# Mutating a minibinder against a stress responsive protein

The target is a stress responsive protein from Pseudomonadota, possibly a single domain of it. The site combines a helical stretch carrying several charged side chains with a largely hydrophobic patch on neighbouring strands.

Target sequence: MILHIVLFTFKDGYSWQSPAALTAEAKSKDHPSHIQEIIAWMTGRNISDRDIAADFAVAGVFTDQAALQRYRVDPDHHVGATLWAKIATWQIIDIDLSADSCGVEGFHALMAVDSDSQD

Starting binder, 66 residues: NNKYDKRLPKLSPEDRERFIRILEQMEEAGGPSESAIDSLEELAKDLSDEQKRAAYKVLDEEFPFN

A model of the two together, with the target as the first chain:
């Protein structure tokens, strides 16, 4: 399984007060309802006040590289990607969740309030 | 000037020319400029979903989006 993460940073003149930013965020949140390849999905706005922080994050989980490729070329994804490209720059990372160093259970525990550690 | 010619999706001659101009705009800008994105959005209105997927595959190979 692959974890695909994108960090967006607004270009000069754009912010969460921009209608274009709200439209791009809304489309990102809508991708799971249109793209079957998405196994798990999250978005979130930055809360850090550090100058090295991005403004917005998207993370998705995909079965494999082929599924991620189908996602990238999906017409629904391209609507969102072009909305973001007008207002932001980005960096991506793709993580192989099957690698021994990844710790898939650790990732799920970070998202859960109650651990499944009970018997 | 036709380095994309052999890789193009099966589009109408007019749509193919529009797509080539979009790729050339992105190449010149070093990435997806606003004017190239606007042209891509207009072109996409005339494409079927199958044509879009084929065009976006070529685009992803040349100028990957997020």
């Amino acid at each position: 399984m692959i974890l695909h993460i994108v960090l967006f940073t607004f270009k000069d003149g754009y912010s969460w007060q921009s209608p274009a930013a709200l439209t791009a965020e809304a489309k990102s949140k809508d991708h799971p309802s249109h793209i079957q390849e998405i196994i798990a999905w999250m978005t979130g706005r930055n809360i850090s006040d550090r100058d090295i922080a991005a403004d917005f994050a998207v993370a998705g989980v995909f079965t494999d590289q082929a599924a991620l490729q189908r996602y990238r070329v999906d017409p629904d994804h391209h609507v969102g990607a072009t909305l973001w490209a007008k207002i932001a720059t980005w960096q991506i990372i793709d993580i192989d969740l099957s690698a021994d160093s990844c710790g898939v259970e650790g990732f799920h525990a970070l998202m859960a309030v109650d651990s499944d550690s009970q018997d | 000037n036709n380095k994309y010619d052999k890789r193009l999706p099966k589009l109408s001659p007019e749509d193919r020319e529009r797509f080539i101009r979009i790729l050339e705009q992105m190449e010149e800008a070093g990435g997806p400029s606003e004017s190239a994105i606007d042209s891509l959005e207009e072109l996409a209105k005339d494409l079927s979903d199958e044509q879009k997927r084929a065009a976006y595959k070529v685009l992803d190979e040349e100028f990957p989006f997020n």

All structures and binding outcomes here are computed predictions, not measurements. Mutations are always in the binder, and each mutant is built on the best design so far, called the baseline.

## K57->L and D60->Q

In binder helix 4, K57 grazes target Q69 and V73, while D60 forms a salt bridge with target R72. Set against the baseline, this mutant is predicted to bind far worse, and it has no reliable placement on the target. Losing the charge opposite R72 is a plausible cause, though K57->L may contribute.

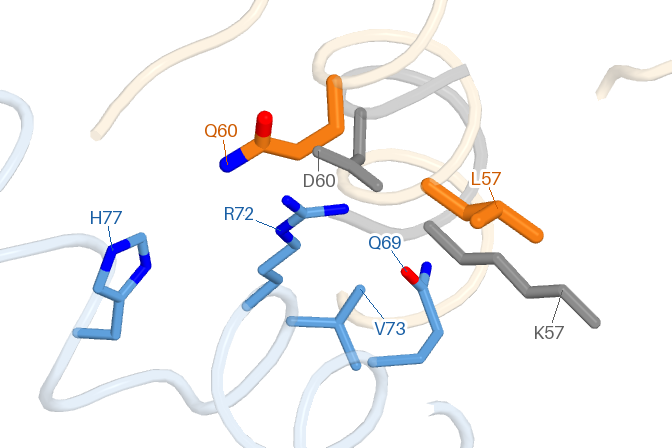
K57->L and D60->Q beside target Q69, R72 and V73, with old side chains gray, new ones orange and target residues blue. Only one of the repeated predictions is pictured each time, with dashes for its possible hydrogen bonds; the discussion ignores those that don't recur across predictions.

## E41->D and F65->V

E41, in helix 3, pairs with target K86, and loop residue F65 rests on target H78, A81, T82 and A85. The mutations compromise predicted affinity. D41 now hydrogen-bonds to target H78, V65 shifts to target R72 and H77, and binder I37 loses target A85 and K86. The smaller side chains seem to let the binder slip along the helix.

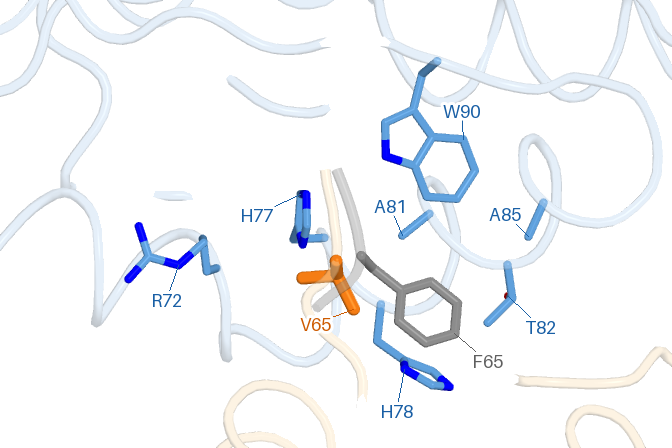
F65->V among target R72, H77, H78, A81, T82 and A85.

## Y56->H, F65->W and N66->F

Y56 lies against target V73, P75 and H78, and F65 covers the adjoining helix face. Terminal N66 touches target V6, F8 and W90, with backbone hydrogen bonds to target H4 and H77. When these mutations enter the baseline, modelled binding is greatly weakened. No trustworthy complex emerges, and any of the three changes could be responsible.

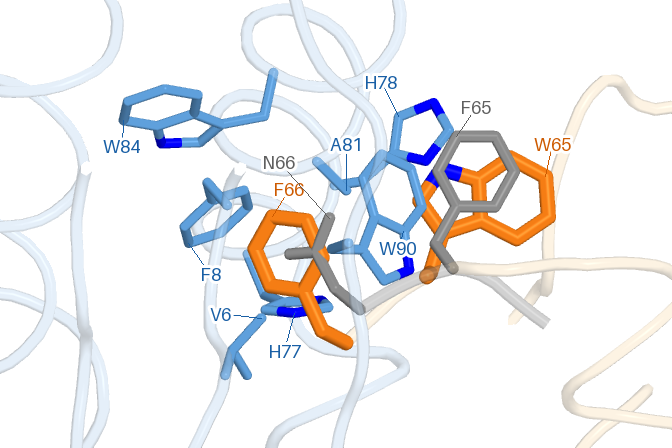
F65->W and N66->F near target V6, F8, H78, A81 and W90.

## P32->S, E34->Q and R53->H

P32 brushes target W90, E34 has no stable partner, and R53 bridges to target D74 while leaning on target P75. Predicted affinity is much lower than the baseline's, with the binding mode unresolved. Histidine is shorter than arginine and mostly neutral, so a lost D74 pairing is one likely factor.

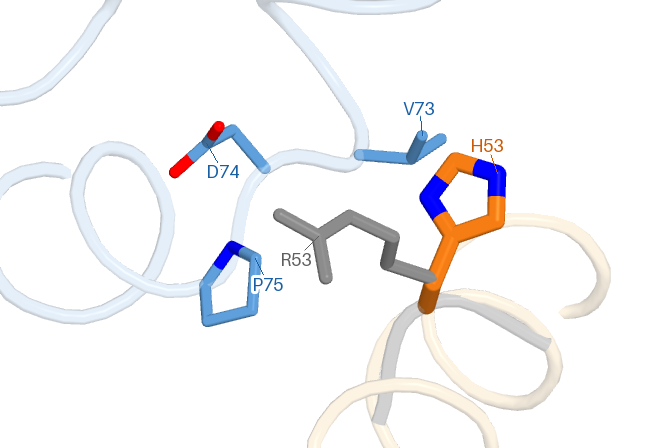
R53->H laid onto the earlier design's pose, beside target V73, D74 and P75.

## R53->L and L59->F

R53 pairs with target D74, and L59 only skims target H78. Compared with the baseline, computed binding is far inferior. The model cannot settle on an arrangement. Both substitutions at 53 remove a dependable positive charge, which suggests that it matters, although neither is tested alone.

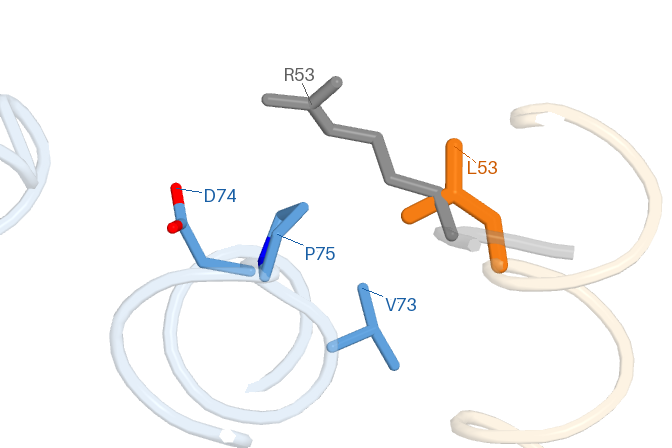
R53->L beside target V73, D74 and P75.

## E34->V and N66->F

E34 makes no lasting contact, while polar N66 sits against hydrophobic target V6, F8 and W90. The mutations greatly boost predicted affinity, and this mutant becomes the baseline.

F66 keeps those neighbours and the backbone bond to target H77, loses the bond to target H4, and adds target A81 and W84. New hydrogen bonds join binder E41 to target T82 and the F65 backbone to target W90. V34 merely grazes target K86, so an aromatic ring filling the pocket is the likelier explanation. The earlier loss with F66 then probably reflects the accompanying Y56->H or F65->W.

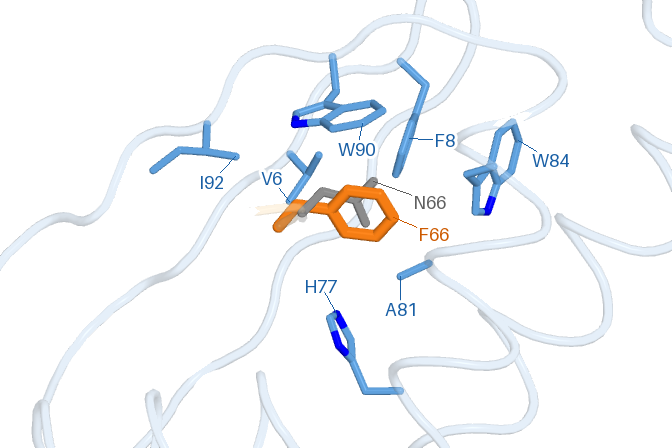
N66->F among target V6, F8, H77, A81, W84 and W90.

## P9->S and I37->L

P9 has no regular contact with the target, and I37 in helix 3 sits on target T82, A85 and K86. With both mutations introduced, predicted binding improves, and both are carried forward. L37 touches the same residues and S9 none, so the contacts do not explain the gain. Leucine's greater preference for helices may help.

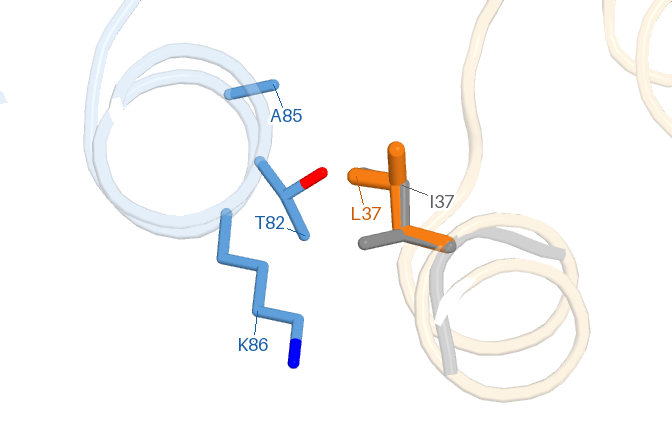
I37->L against target T82, A85 and K86.

## Q25->M, P32->F and S39->E

Q25 and S39 lack steady partners, and loop residue P32 just reaches target W90. Computed affinity is higher, making this mutant the new baseline. F32 now packs against W90, as does binder F65, while M25 and E39 stay out of contact. Aromatic cover for the tryptophan probably helps, but its share is not isolated.

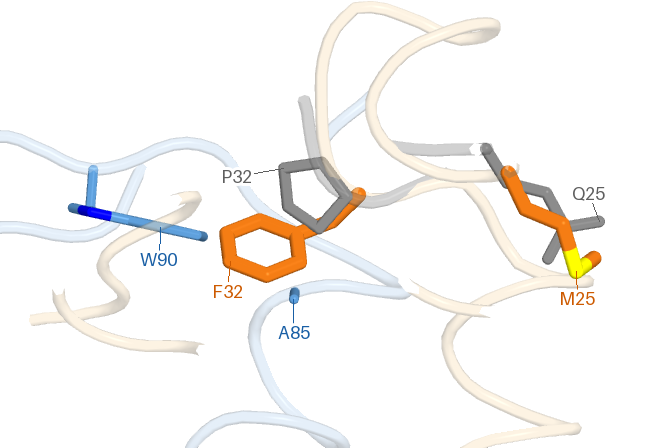
P32->F and Q25->M, shown with target A85 and W90.

## D49->M and F66->M

D49 touches target P75, and F66 fills the pocket lined by target V6, F8, H77, A81, W84 and W90. Against the baseline, predicted binding is far poorer. M49 retains P75, but M66 loses its packing with W84 and H77, and binder F65 leaves target A85. A flexible methionine apparently fills this pocket less well than a flat ring.

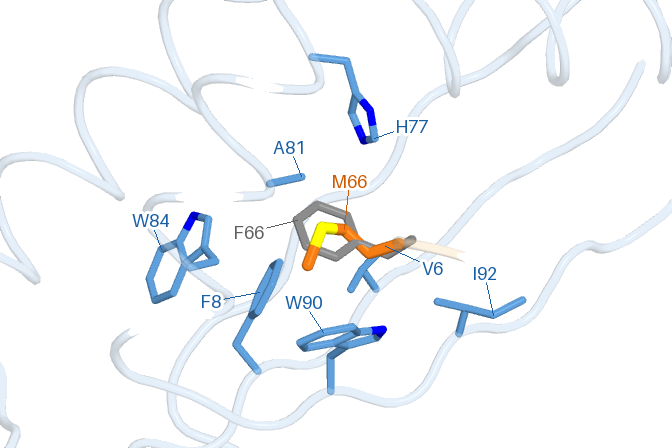
F66->M among target V6, F8, H77, A81, W84 and W90.

## K52->R and F66->L

K52 lies on target P75, and F66 occupies the hydrophobic pocket. The mutations severely compromise modelled affinity, leaving no credible bound structure. Together with the methionine result, this suggests that hydrophobicity alone is insufficient at 66, though K52->R may share the blame.

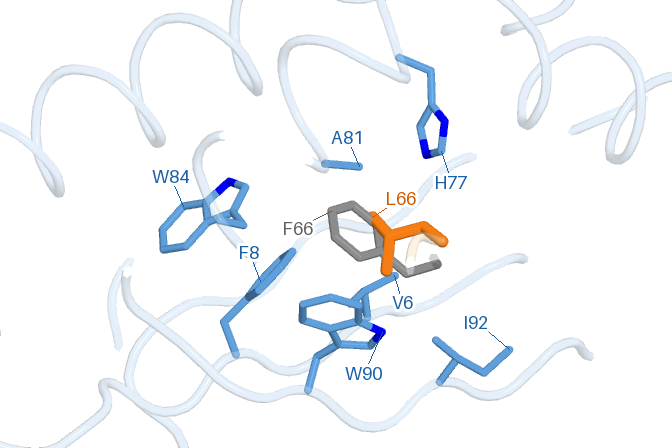
F66->L near target V6, F8, A81, W84 and W90.

## D38->N and E41->K

D38 and E41 both form salt bridges with target K86, and E41 also touches target T82. When the pair is mutated, predicted binding is sharply weakened and the binder's position becomes uncertain. Both negative charges are gone, and the new lysine would be expected to repel K86.

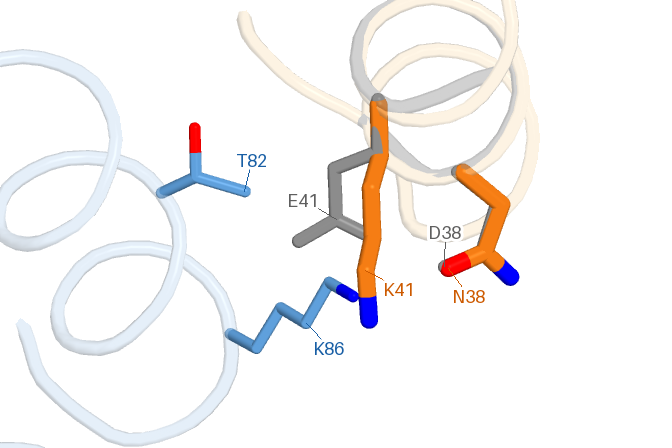
D38->N and E41->K laid onto the earlier design's pose, beside target T82 and K86.

## L40->T and K52->F

L40 lightly touches target H78, and K52 rests on target P75. The mutant's computed affinity is much lower. T40 hydrogen-bonds to H78 and F52 contacts both P75 and H78, but binder D49, R53 and Y56 all lose P75. The bulky ring may displace its neighbours, costing more than the new contacts return.

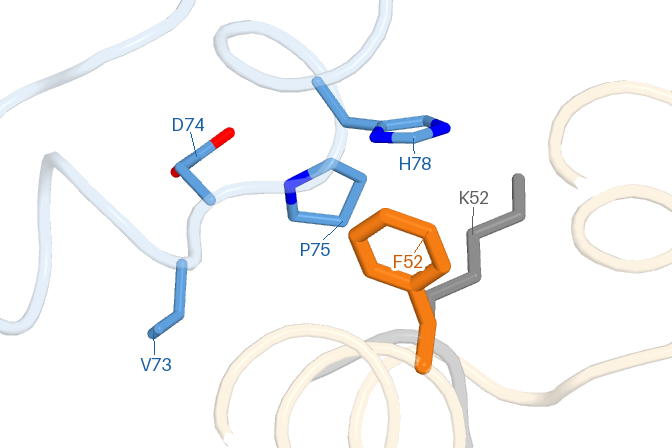
K52->F near target V73, D74, P75 and H78.

## L40->F and E41->D

L40 sits at the edge of target H78, while E41 spans target T82 and K86. Relative to the baseline, predicted binding is greatly inferior. F40 finds no stable partner, and D41 keeps the K86 salt bridge without touching T82. Binder L37 also loses T82, and D49 and K52 lose target P75. Both mutants with D41 fall behind, hinting that glutamate's length matters as well as its charge.

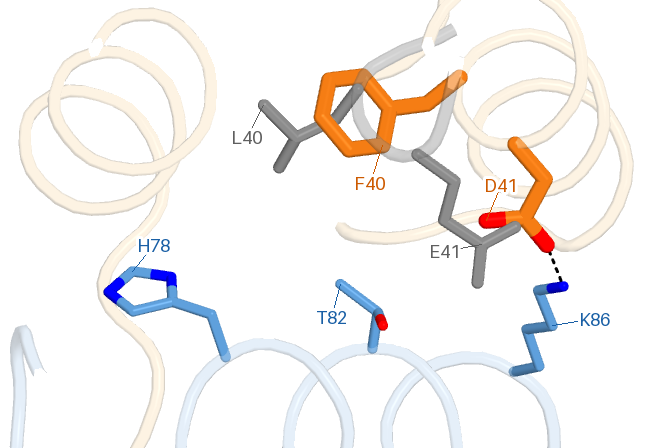
L40->F and E41->D near target H78, T82 and K86.

## D38->V and E41->N

D38 and E41 are the acidic partners of target K86. Replacing them cuts predicted affinity heavily, and no dependable complex is obtained. No positive charge is added here, so removing both acids may be damaging even without repulsion.

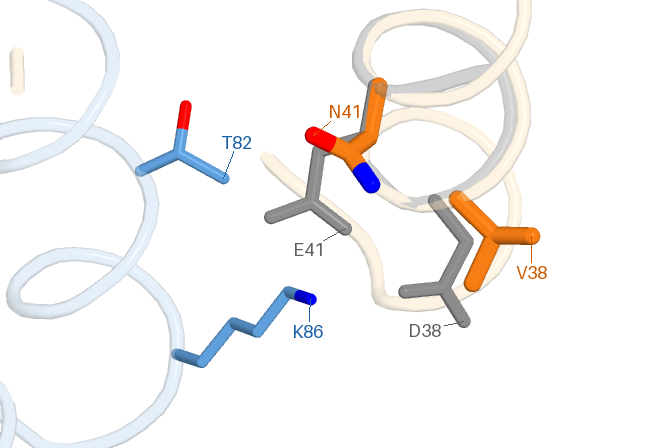
D38->V and E41->N laid onto the earlier design's pose, beside target T82 and K86.

## Y56->V and L59->A

Y56 spans target V73, P75 and H78, with L59 just reaching H78. With these mutations in the baseline, modelled binding is much weaker. V56 misses P75 and A59 loses contact, while binder D49 leaves P75 and E41 leaves target T82. The smaller side chains probably leave this surface underfilled.

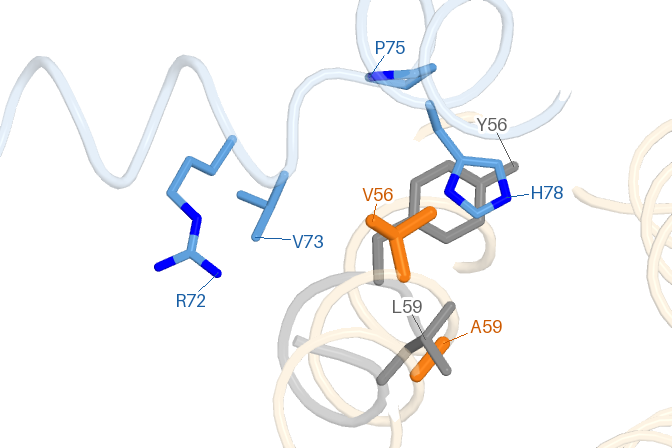
Y56->V and L59->A near target V73, P75 and H78.

## K3->E, Y4->N and D38->E

Binder K3 and Y4 have no steady target contact, and D38 pairs with target K86. Predicted affinity is similar to the baseline's, which is retained. E3 and N4 remain uninvolved, and E38 only grazes K86. The salt bridge from 38 therefore seems dispensable while E41 is present.

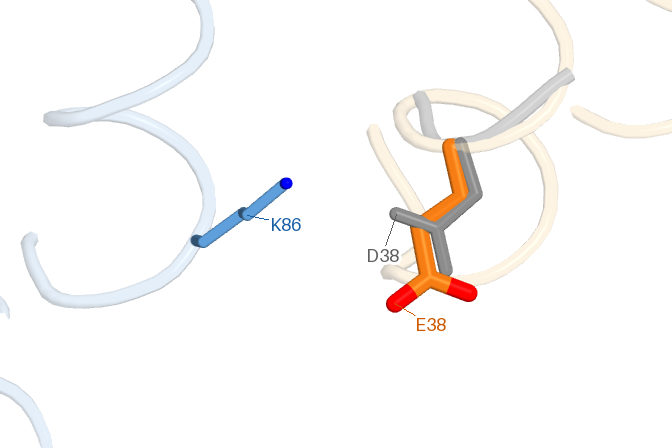
D38->E beside target K86.

## E41->K and F65->Y

E41 contacts target T82 and K86, and F65 lies on target H78, A81, A85 and W90. Set against the baseline, the mutant is predicted to bind far worse, with no convincing placement. Charge reversal beside K86 could account for this, so the effect of the tyrosine hydroxyl stays unclear.

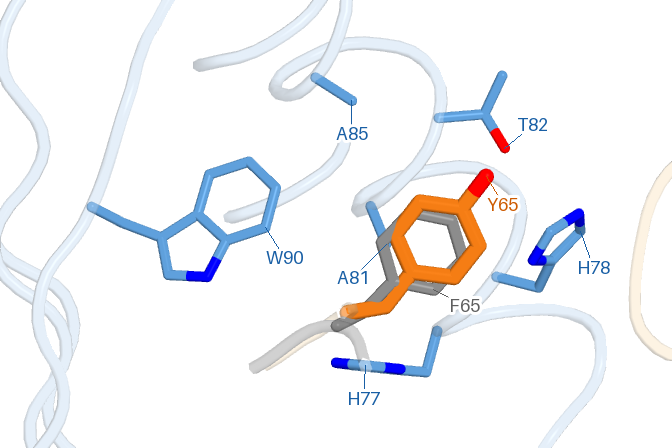
F65->Y near target H78, A81, A85 and W90.

## The resulting design

The best design carries P9->S, Q25->M, P32->F, E34->V, I37->L, S39->E and N66->F. It is predicted to bind far better than the starting binder, with a confidently modelled interface.

Final sequence: NNKYDKRLSKLSPEDRERFIRILEMMEEAGGFSVSALDELEELAKDLSDEQKRAAYKVLDEEFPFF

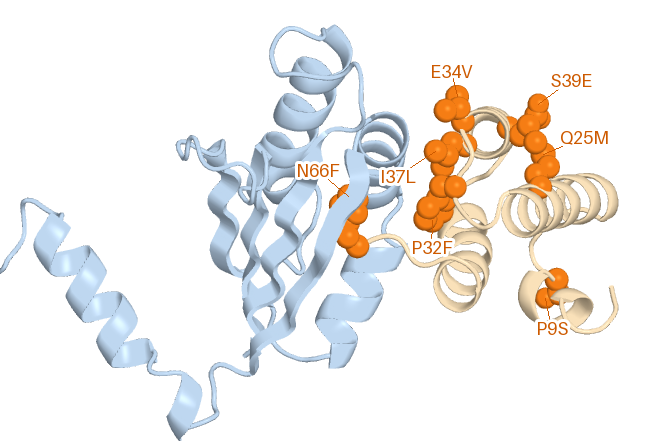
The whole final complex, with the target pale blue, the binder pale orange and side chains that differ from the start as orange spheres.

## What this target wants

The predictions favor an aromatic cluster on the binder: F66 in the pocket of target V6, F8, W84 and W90, F65 across target H78, A81 and A85, and F32 against W90. Along the target's helical stretch they favor leucine at 37 on T82 and A85, and a large ring such as Y56 over V73, P75 and H78.

Around this packing they favor complementary charges: binder E41 for target K86, R53 for target D74, and D60 for target R72. Binder positions 3 and 4 appear tolerant, as does an acid-for-acid swap at 38.

The predictions argue against shortening, neutralizing or reversing E41, removing the charge at 53 or 60, shrinking 56 or 65, putting a bulky ring at 52, or replacing F66 with an aliphatic side chain. Every mutant combines several mutations, so these preferences for individual positions remain inferences.